The target was a sequence annotated as a bacterial protocatechuate 3,4-dioxygenase, possibly a single domain of it, and the binder was a 120-residue nanobody.

Target sequence: MKKTIIGALAVSTLLISACSTSQPMWRKAGITPHDANNALAKCRYDIGLAKVNQNEKAEMIQDCMMAQGFRYSY

Starting nanobody: QLQLQESGPGLVKPSETLSLTCTVSGGSVGSALYVWSWIRQPPGKGLEWIGHIDYKRRTEYNPSLKNRVTISVDTSKNQFSLKLSSVTAADTAVYYCARADPLEQPIDSRGQGTLVTVSS

This is the structural model for those sequences.
Amino acid sequence: MKKTIIGALAVSTLLISACSTSQPMWRKAGITPHDANNALAKCRYDIGLAKVNQNEKAEMIQDCMMAQGFRYSY
Amino acid sequence: QLQLQESGPGLVKPSETLSLTCTVSGGSVGSALYVWSWIRQPPGKGLEWIGHIDYKRRTEYNPSLKNRVTISVDTSKNQFSLKLSSVTAADTAVYYCARADPLEQPIDSRGQGTLVTVSS
């Protein structure tokens, strides 16, 4: 079982050009990846309090991000 | 157990449309938990994301390709598809379909891949 923890390698100090294009992430024009991750964490926190199933939480978190103008994109 | 299988022609002529289908078993393309993605790897190069579609049929595409890409889903067949128009030799690659969890990142599953060669 392999856990690939991209956040665990939070080594922005490496000149890794592949990180910015290797997979999609939550993006909004003019917003850094750091602030996008903070927005995601906020959405997860707010929705995590809801007493709903995992499918419903996933939908609500995605809608929370999209309502702020983020898109899960390249 | 989730399985993703790419299918489609392995040879496409320049200027024509590359068309691939991904058949999903052991999961549902209608699930709100996931987005359904196409990625490719040109020979000797890194992976390039093409785009994805979600359960509400909302799409996001790689800006470098977006004018030529259409991703669609057919829930009745539990499939999603890629069309890439106006292909050139630069579009020769191994194409993978994949499932991604937008909340966990990165991709949690992908198919075996299918080589598509663009050649006269």

The site combined a helical face, including Arg44, Glu59 and Asp63, with strands bearing the aromatics Trp26 and Tyr72. Numbering runs sequentially along each chain, with no antibody scheme. Nothing here was measured; every structure and outcome was computed.

## Candidate 1: positions 33 and 58

After leucine 33 to asparagine and arginine 58 to lysine, predicted binding was worse than that of the starting design, the first incumbent. Leu33 in CDR1 had rested against the target's Gln54 and Asn55, and Arg58 in CDR2 against its Met66. The variant could not be placed reliably, so lost packing was only a plausible cause.

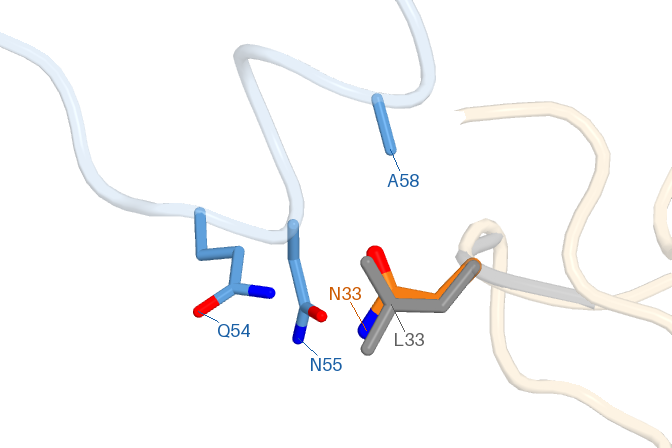
Leucine 33 to asparagine, overlaid on the earlier pose, with the old side chain gray, the new orange, and target Gln54, Asn55 and Ala58 blue. Throughout, dashed lines are the polar contacts of just the one model drawn; the text counts only contacts that most of the models share.

## Candidate 2: positions 58 and 105

With arginine 58 to leucine and glutamine 105 to methionine applied, binding was expected to fall. Gln105 in CDR3 had no stable partner, whereas Arg58 lay against target Met66. That made the arginine the likelier loss, but no dependable pose emerged and neither edit was isolated.

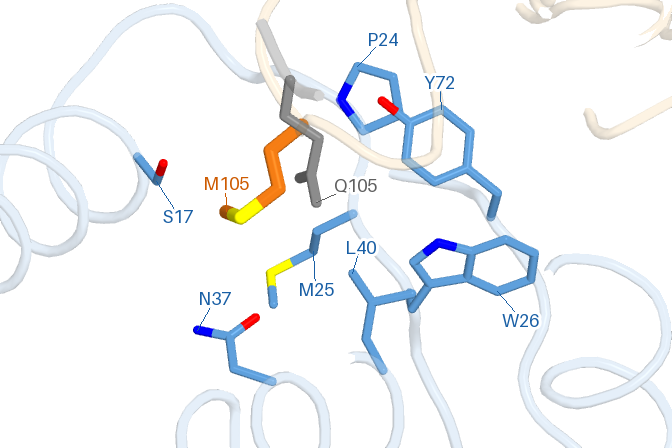
Glutamine 105 to methionine, shown with target Met25, Trp26, Asn37, Leu40 and Tyr72.

## Candidate 3: position 102

The proline 102 to serine variant looked, in the prediction, like a worse binder than the incumbent. This CDR3 proline had packed against target Tyr72 and made a backbone hydrogen bond to Trp26. Serine gave no convincing complex, perhaps because the ring had supplied both nonpolar surface and loop rigidity.

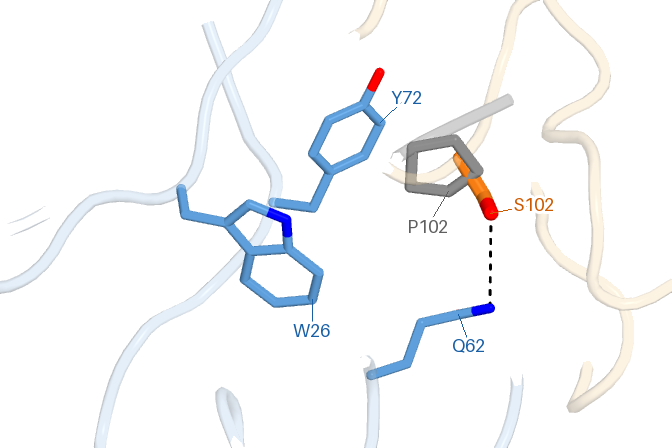
Proline 102 to serine, with target Trp26, Gln62 and Tyr72.

## Candidate 4: positions 31 and 103

With serine 31 to alanine and leucine 103 to aspartate, the modelled grip weakened. Ser31 had only grazed target Asn55, but Leu103 sat against target Ala58 and Ile61, its backbone bonded to Arg44. Burying a carboxylate on that nonpolar patch was probably costly, although the new pose was uncertain.

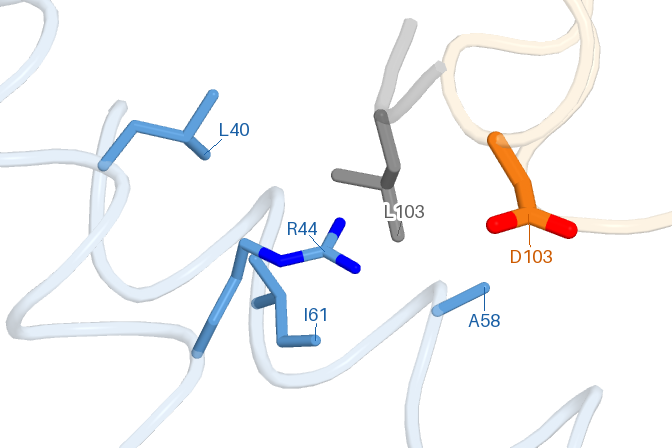
Leucine 103 to aspartate, overlaid on the earlier pose, with target Leu40, Arg44, Ala58 and Ile61.

## Candidate 5: positions 52 and 58

Calculations on histidine 52 to tryptophan and arginine 58 to methionine suggested poorer binding. His52 in CDR2 had leaned on target Tyr72 and hydrogen-bonded to its backbone. An indole may have been too large there, or methionine a poor substitute beside target Met66; no trustworthy pose settled it.

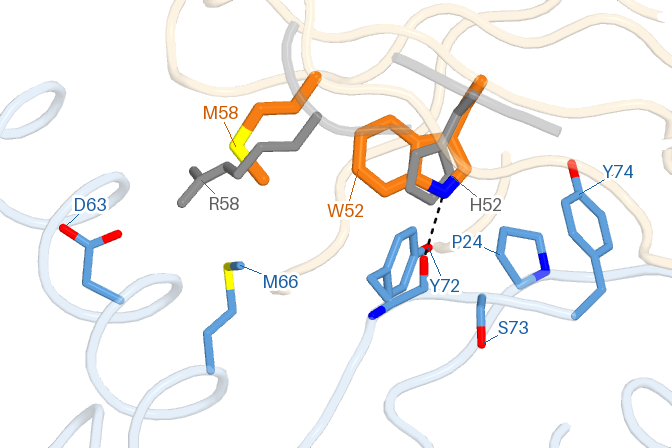
Histidine 52 to tryptophan and arginine 58 to methionine, with target Met66, Tyr72 and Tyr74.

## Candidate 6: positions 33, 60 and 103

Predicted binding after leucine 33 to lysine, glutamate 60 to arginine and leucine 103 to isoleucine was worse than the incumbent's. Glu60 had touched target Ser73, so an arginine there might have been repelled by nearby target Arg71. Both leucines had packed on the helical face, where added charge or altered branching could also have hurt. The new contacts were unresolved.

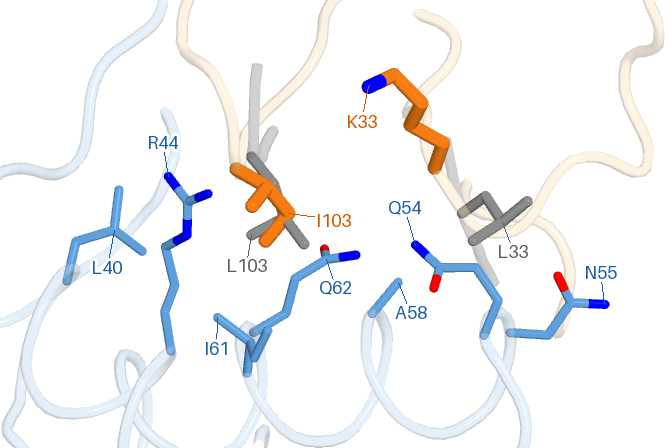
Leucine 103 to isoleucine and leucine 33 to lysine, with target Gln54, Asn55, Ala58 and Ile61.

## Candidate 7: position 100

On changing alanine 100 to valine, binding was expected to rise. Alanine had made no lasting contact, while valine's extra methyl groups brought this CDR3 position against target Tyr72. Framework Trp49 also gained hydrogen bonds to target Ser20 and Ser22, and binder Leu103 reached target Trp26. The edit was carried forward.

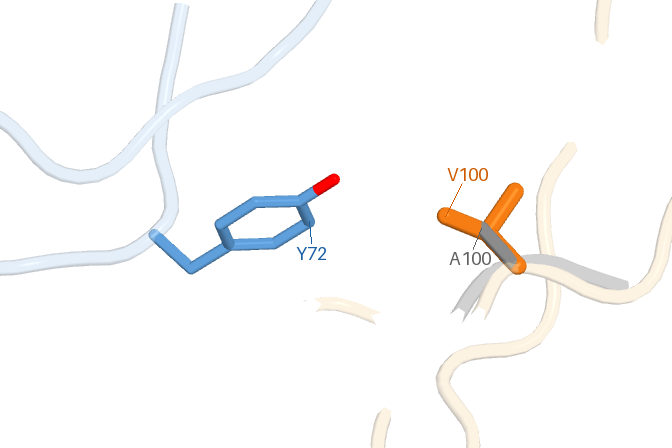
Alanine 100 to valine beside target Tyr72, with the old binder overlaid on the new pose.

## Candidate 8: positions 30, 56 and 107

The variant with glycine 30 to serine, lysine 56 to arginine and isoleucine 107 to leucine was modelled as a better binder than the incumbent. Lys56 had merely brushed target Asp63, whereas arginine formed a salt bridge with it. This was the likeliest cause, since positions 30 and 107 had no steady contacts before or after. The pose shifted, costing hydrogen bonds from Trp49 to target Ser20 and from Gln105 to target Pro24 and Tyr72. All three edits were kept.

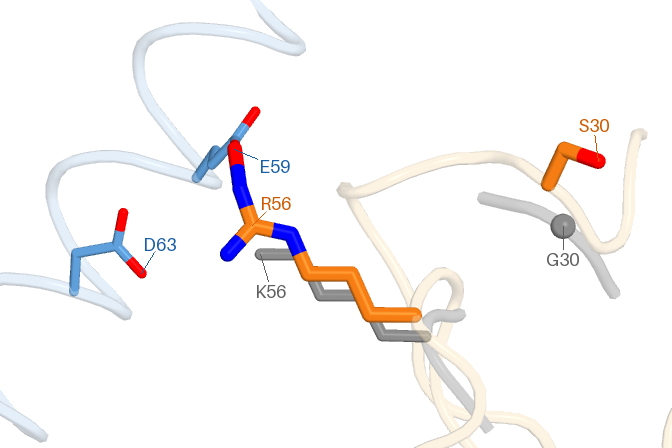
Lysine 56 to arginine and glycine 30 to serine, with target Glu59 and Asp63.

## Candidate 9: positions 55, 56 and 104

With tyrosine 55 to phenylalanine, arginine 56 to tyrosine and glutamate 104 to leucine, the predicted grip was far worse. Tyr55 had hydrogen-bonded to target Glu59, while Arg56 and Glu104 formed salt bridges with target Asp63 and Arg44, respectively. Removing these polar groups together may explain why no credible pose remained.

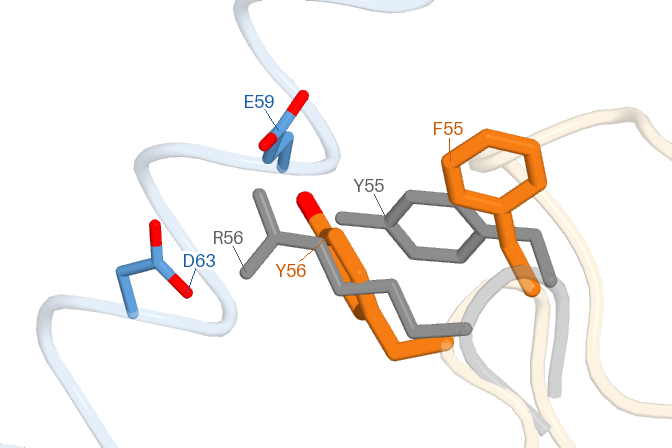
Arginine 56 to tyrosine and tyrosine 55 to phenylalanine, overlaid on the earlier pose, with target Glu59 and Asp63.

## Candidate 10: positions 100 and 102

Modelling valine 100 to glutamate and proline 102 to isoleucine suggested much poorer binding. Both original residues had pressed against target Tyr72. The complex was ill defined, but a charge beside that ring and a looser loop were reasonable suspects.

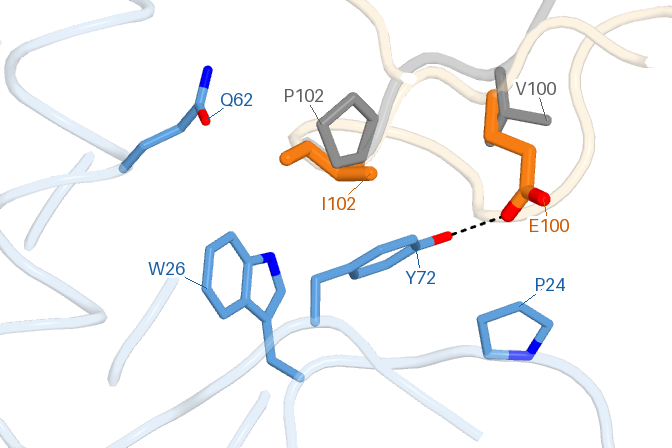
Proline 102 to isoleucine and valine 100 to glutamate, with target Trp26 and Tyr72.

## Candidate 11: position 60

Computed binding after glutamate 60 to tyrosine was on par with the incumbent's. Tyrosine kept the contacts with target Ser73 and Tyr74 and added Arg71. Binder Ser31 and Ala32 gained hydrogen bonds to target Asn55, and His52 met target Pro24, while framework Pro63 left target Tyr74. The extra contacts brought no evident advantage, so glutamate stayed.

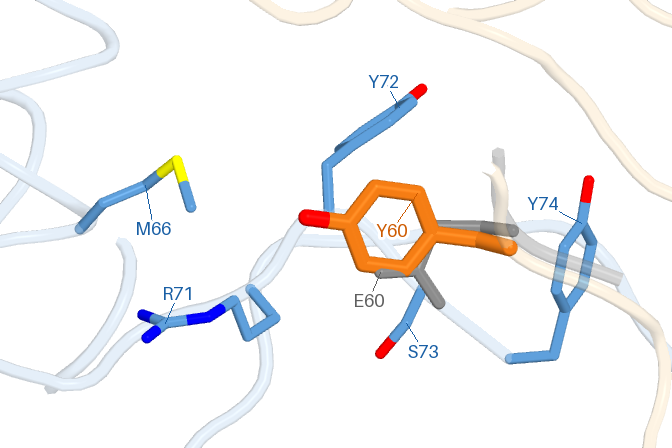
Glutamate 60 to tyrosine, with target Arg71, Ser73 and Tyr74.

## Candidate 12: positions 55, 100 and 108

With tyrosine 55 to glutamine, valine 100 to tyrosine and aspartate 108 to tyrosine applied, binding was expected to drop sharply. Asp108 had no regular partner. Losing Tyr55's ring against target Glu59, or crowding target Tyr72 from position 100, seemed more likely to matter, though the variant had no reliable placement.

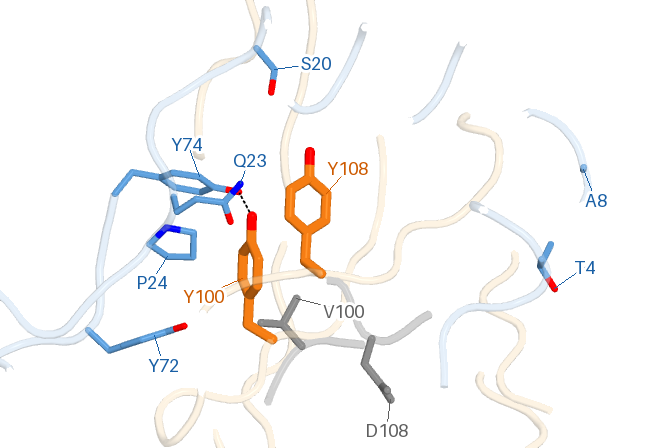
Valine 100 to tyrosine and aspartate 108 to tyrosine, with target Gln23, Pro24, Tyr72 and Tyr74.

## Candidate 13: positions 35, 101 and 102

The variant with valine 35 to phenylalanine, aspartate 101 to valine and proline 102 to isoleucine looked like a far worse binder in the prediction. Val35 and Pro102 had packed against target Tyr72, which Asp101 only skimmed. Added bulk may have spoiled that fit, but no secure pose showed how.

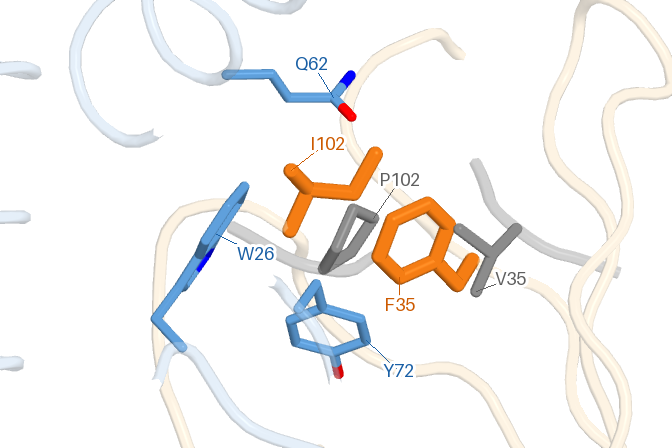
Proline 102 to isoleucine and valine 35 to phenylalanine, with target Trp26, Gln62 and Tyr72.

## Candidate 14: positions 52 and 106

With histidine 52 to glutamine and proline 106 to leucine, the binder was predicted to grip less well. Glutamine preserved the hydrogen bond to target Tyr72's backbone but lost histidine's ring packing and its bond to target Tyr74. Position 106 made only glancing contact either way. As the pose moved, binder Val35, Trp49 and Glu60 lost contacts, while Gln105 gained a hydrogen bond to target Trp26's backbone and packing against Tyr72.

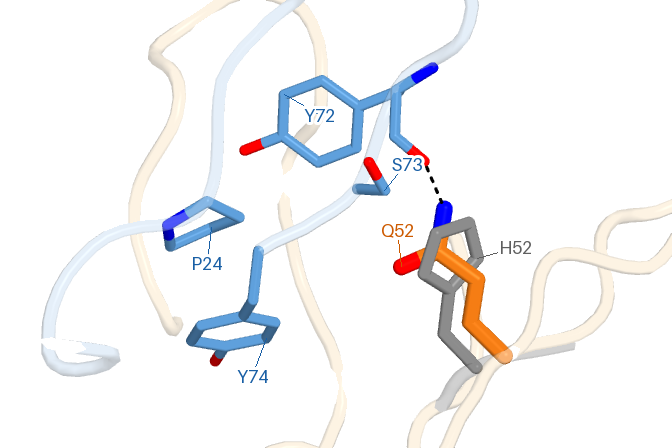
Histidine 52 to glutamine, with target Pro24, Tyr72, Ser73 and Tyr74.

## Candidate 15: positions 104 and 105

Calculations on glutamate 104 to tryptophan and glutamine 105 to threonine suggested better binding. In a shifted pose, position 104 traded its salt bridge with target Arg44 for packing against Arg44, Ala58 and Ile61. A broad indole plausibly suited the arginine's flat face and the adjoining nonpolar patch. Position 105 held no steady contact with either side chain. Both edits entered the incumbent.

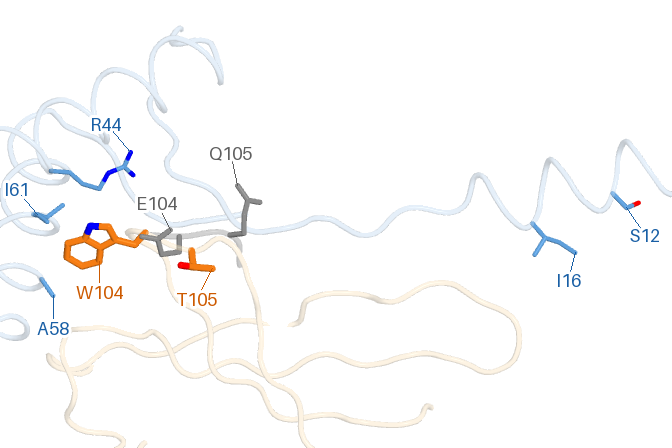
Glutamate 104 to tryptophan and glutamine 105 to threonine, with target Arg44, Ala58 and Ile61.

## Candidate 16: positions 105 and 106

After threonine 105 to glutamine and proline 106 to leucine, predicted binding surpassed the incumbent's. The pose moved, and where threonine had been idle, glutamine lay against target Met25, Trp26, Leu40 and Tyr72, hydrogen-bonding to Asn37 and the Trp26 backbone. Binder Leu103 lost contact with target Trp26 and Gln62. Leu106 had no stable partner, but removing the proline may have freed Gln105 to reach in, as candidate 14 also hinted. Both edits were kept.

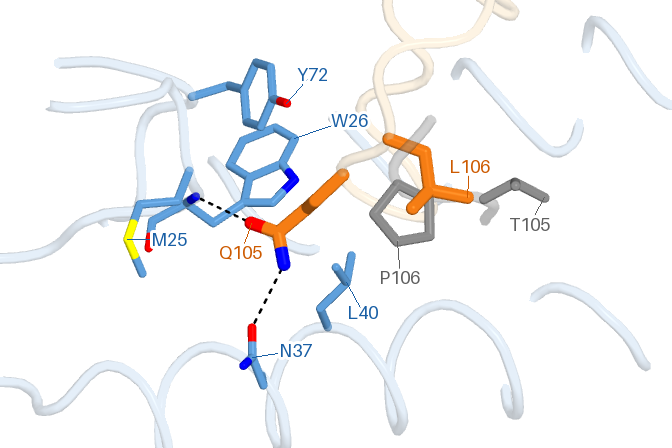
Threonine 105 to glutamine and proline 106 to leucine, with the old binder overlaid on the new pose, beside target Met25, Trp26, Asn37, Leu40 and Tyr72.

## The resulting design

Candidate 16 was the best overall, with a confidently modelled interface and far better predicted binding than the start. It differed by Ser30, Arg56, Val100, Trp104, Leu106 and Leu107.

Final sequence: QLQLQESGPGLVKPSETLSLTCTVSGGSVSSALYVWSWIRQPPGKGLEWIGHIDYRRRTEYNPSLKNRVTISVDTSKNQFSLKLSSVTAADTAVYYCARVDPLWQLLDSRGQGTLVTVSS

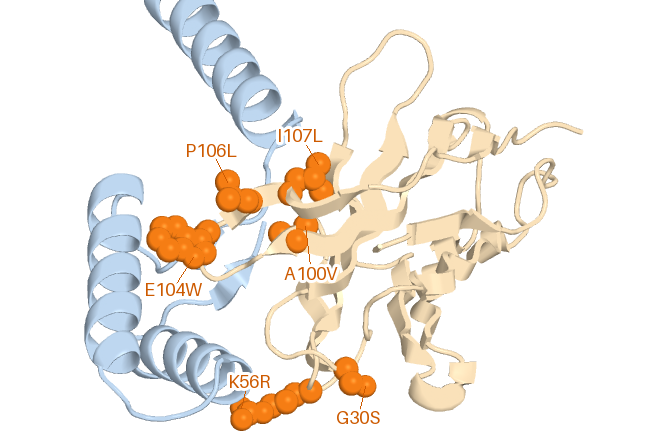
The whole final complex, with the target pale blue, the binder pale orange and side chains differing from the start as orange spheres.

## What the target wanted

The predictions favored a close fit around target Tyr72: compact valines at binder positions 35 and 100, histidine at 52 and proline at 102, with Trp49 on the neighboring target loops. On the helical face they favored Leu103 and Trp104 near target Arg44, Ala58 and Ile61, and Tyr55 and Arg56 facing the acidic Glu59 and Asp63. Binder Gln105 reached target Trp26 when accompanied by Leu106, and position 60 accepted glutamate or tyrosine.

They disfavored replacing Pro102, the only loss traced to a single edit. Combined edits also argued, less directly, against replacing Leu33, His52, Tyr55 or Arg58, placing acids at 100 or 103, and putting aromatic bulk at 35 or 100.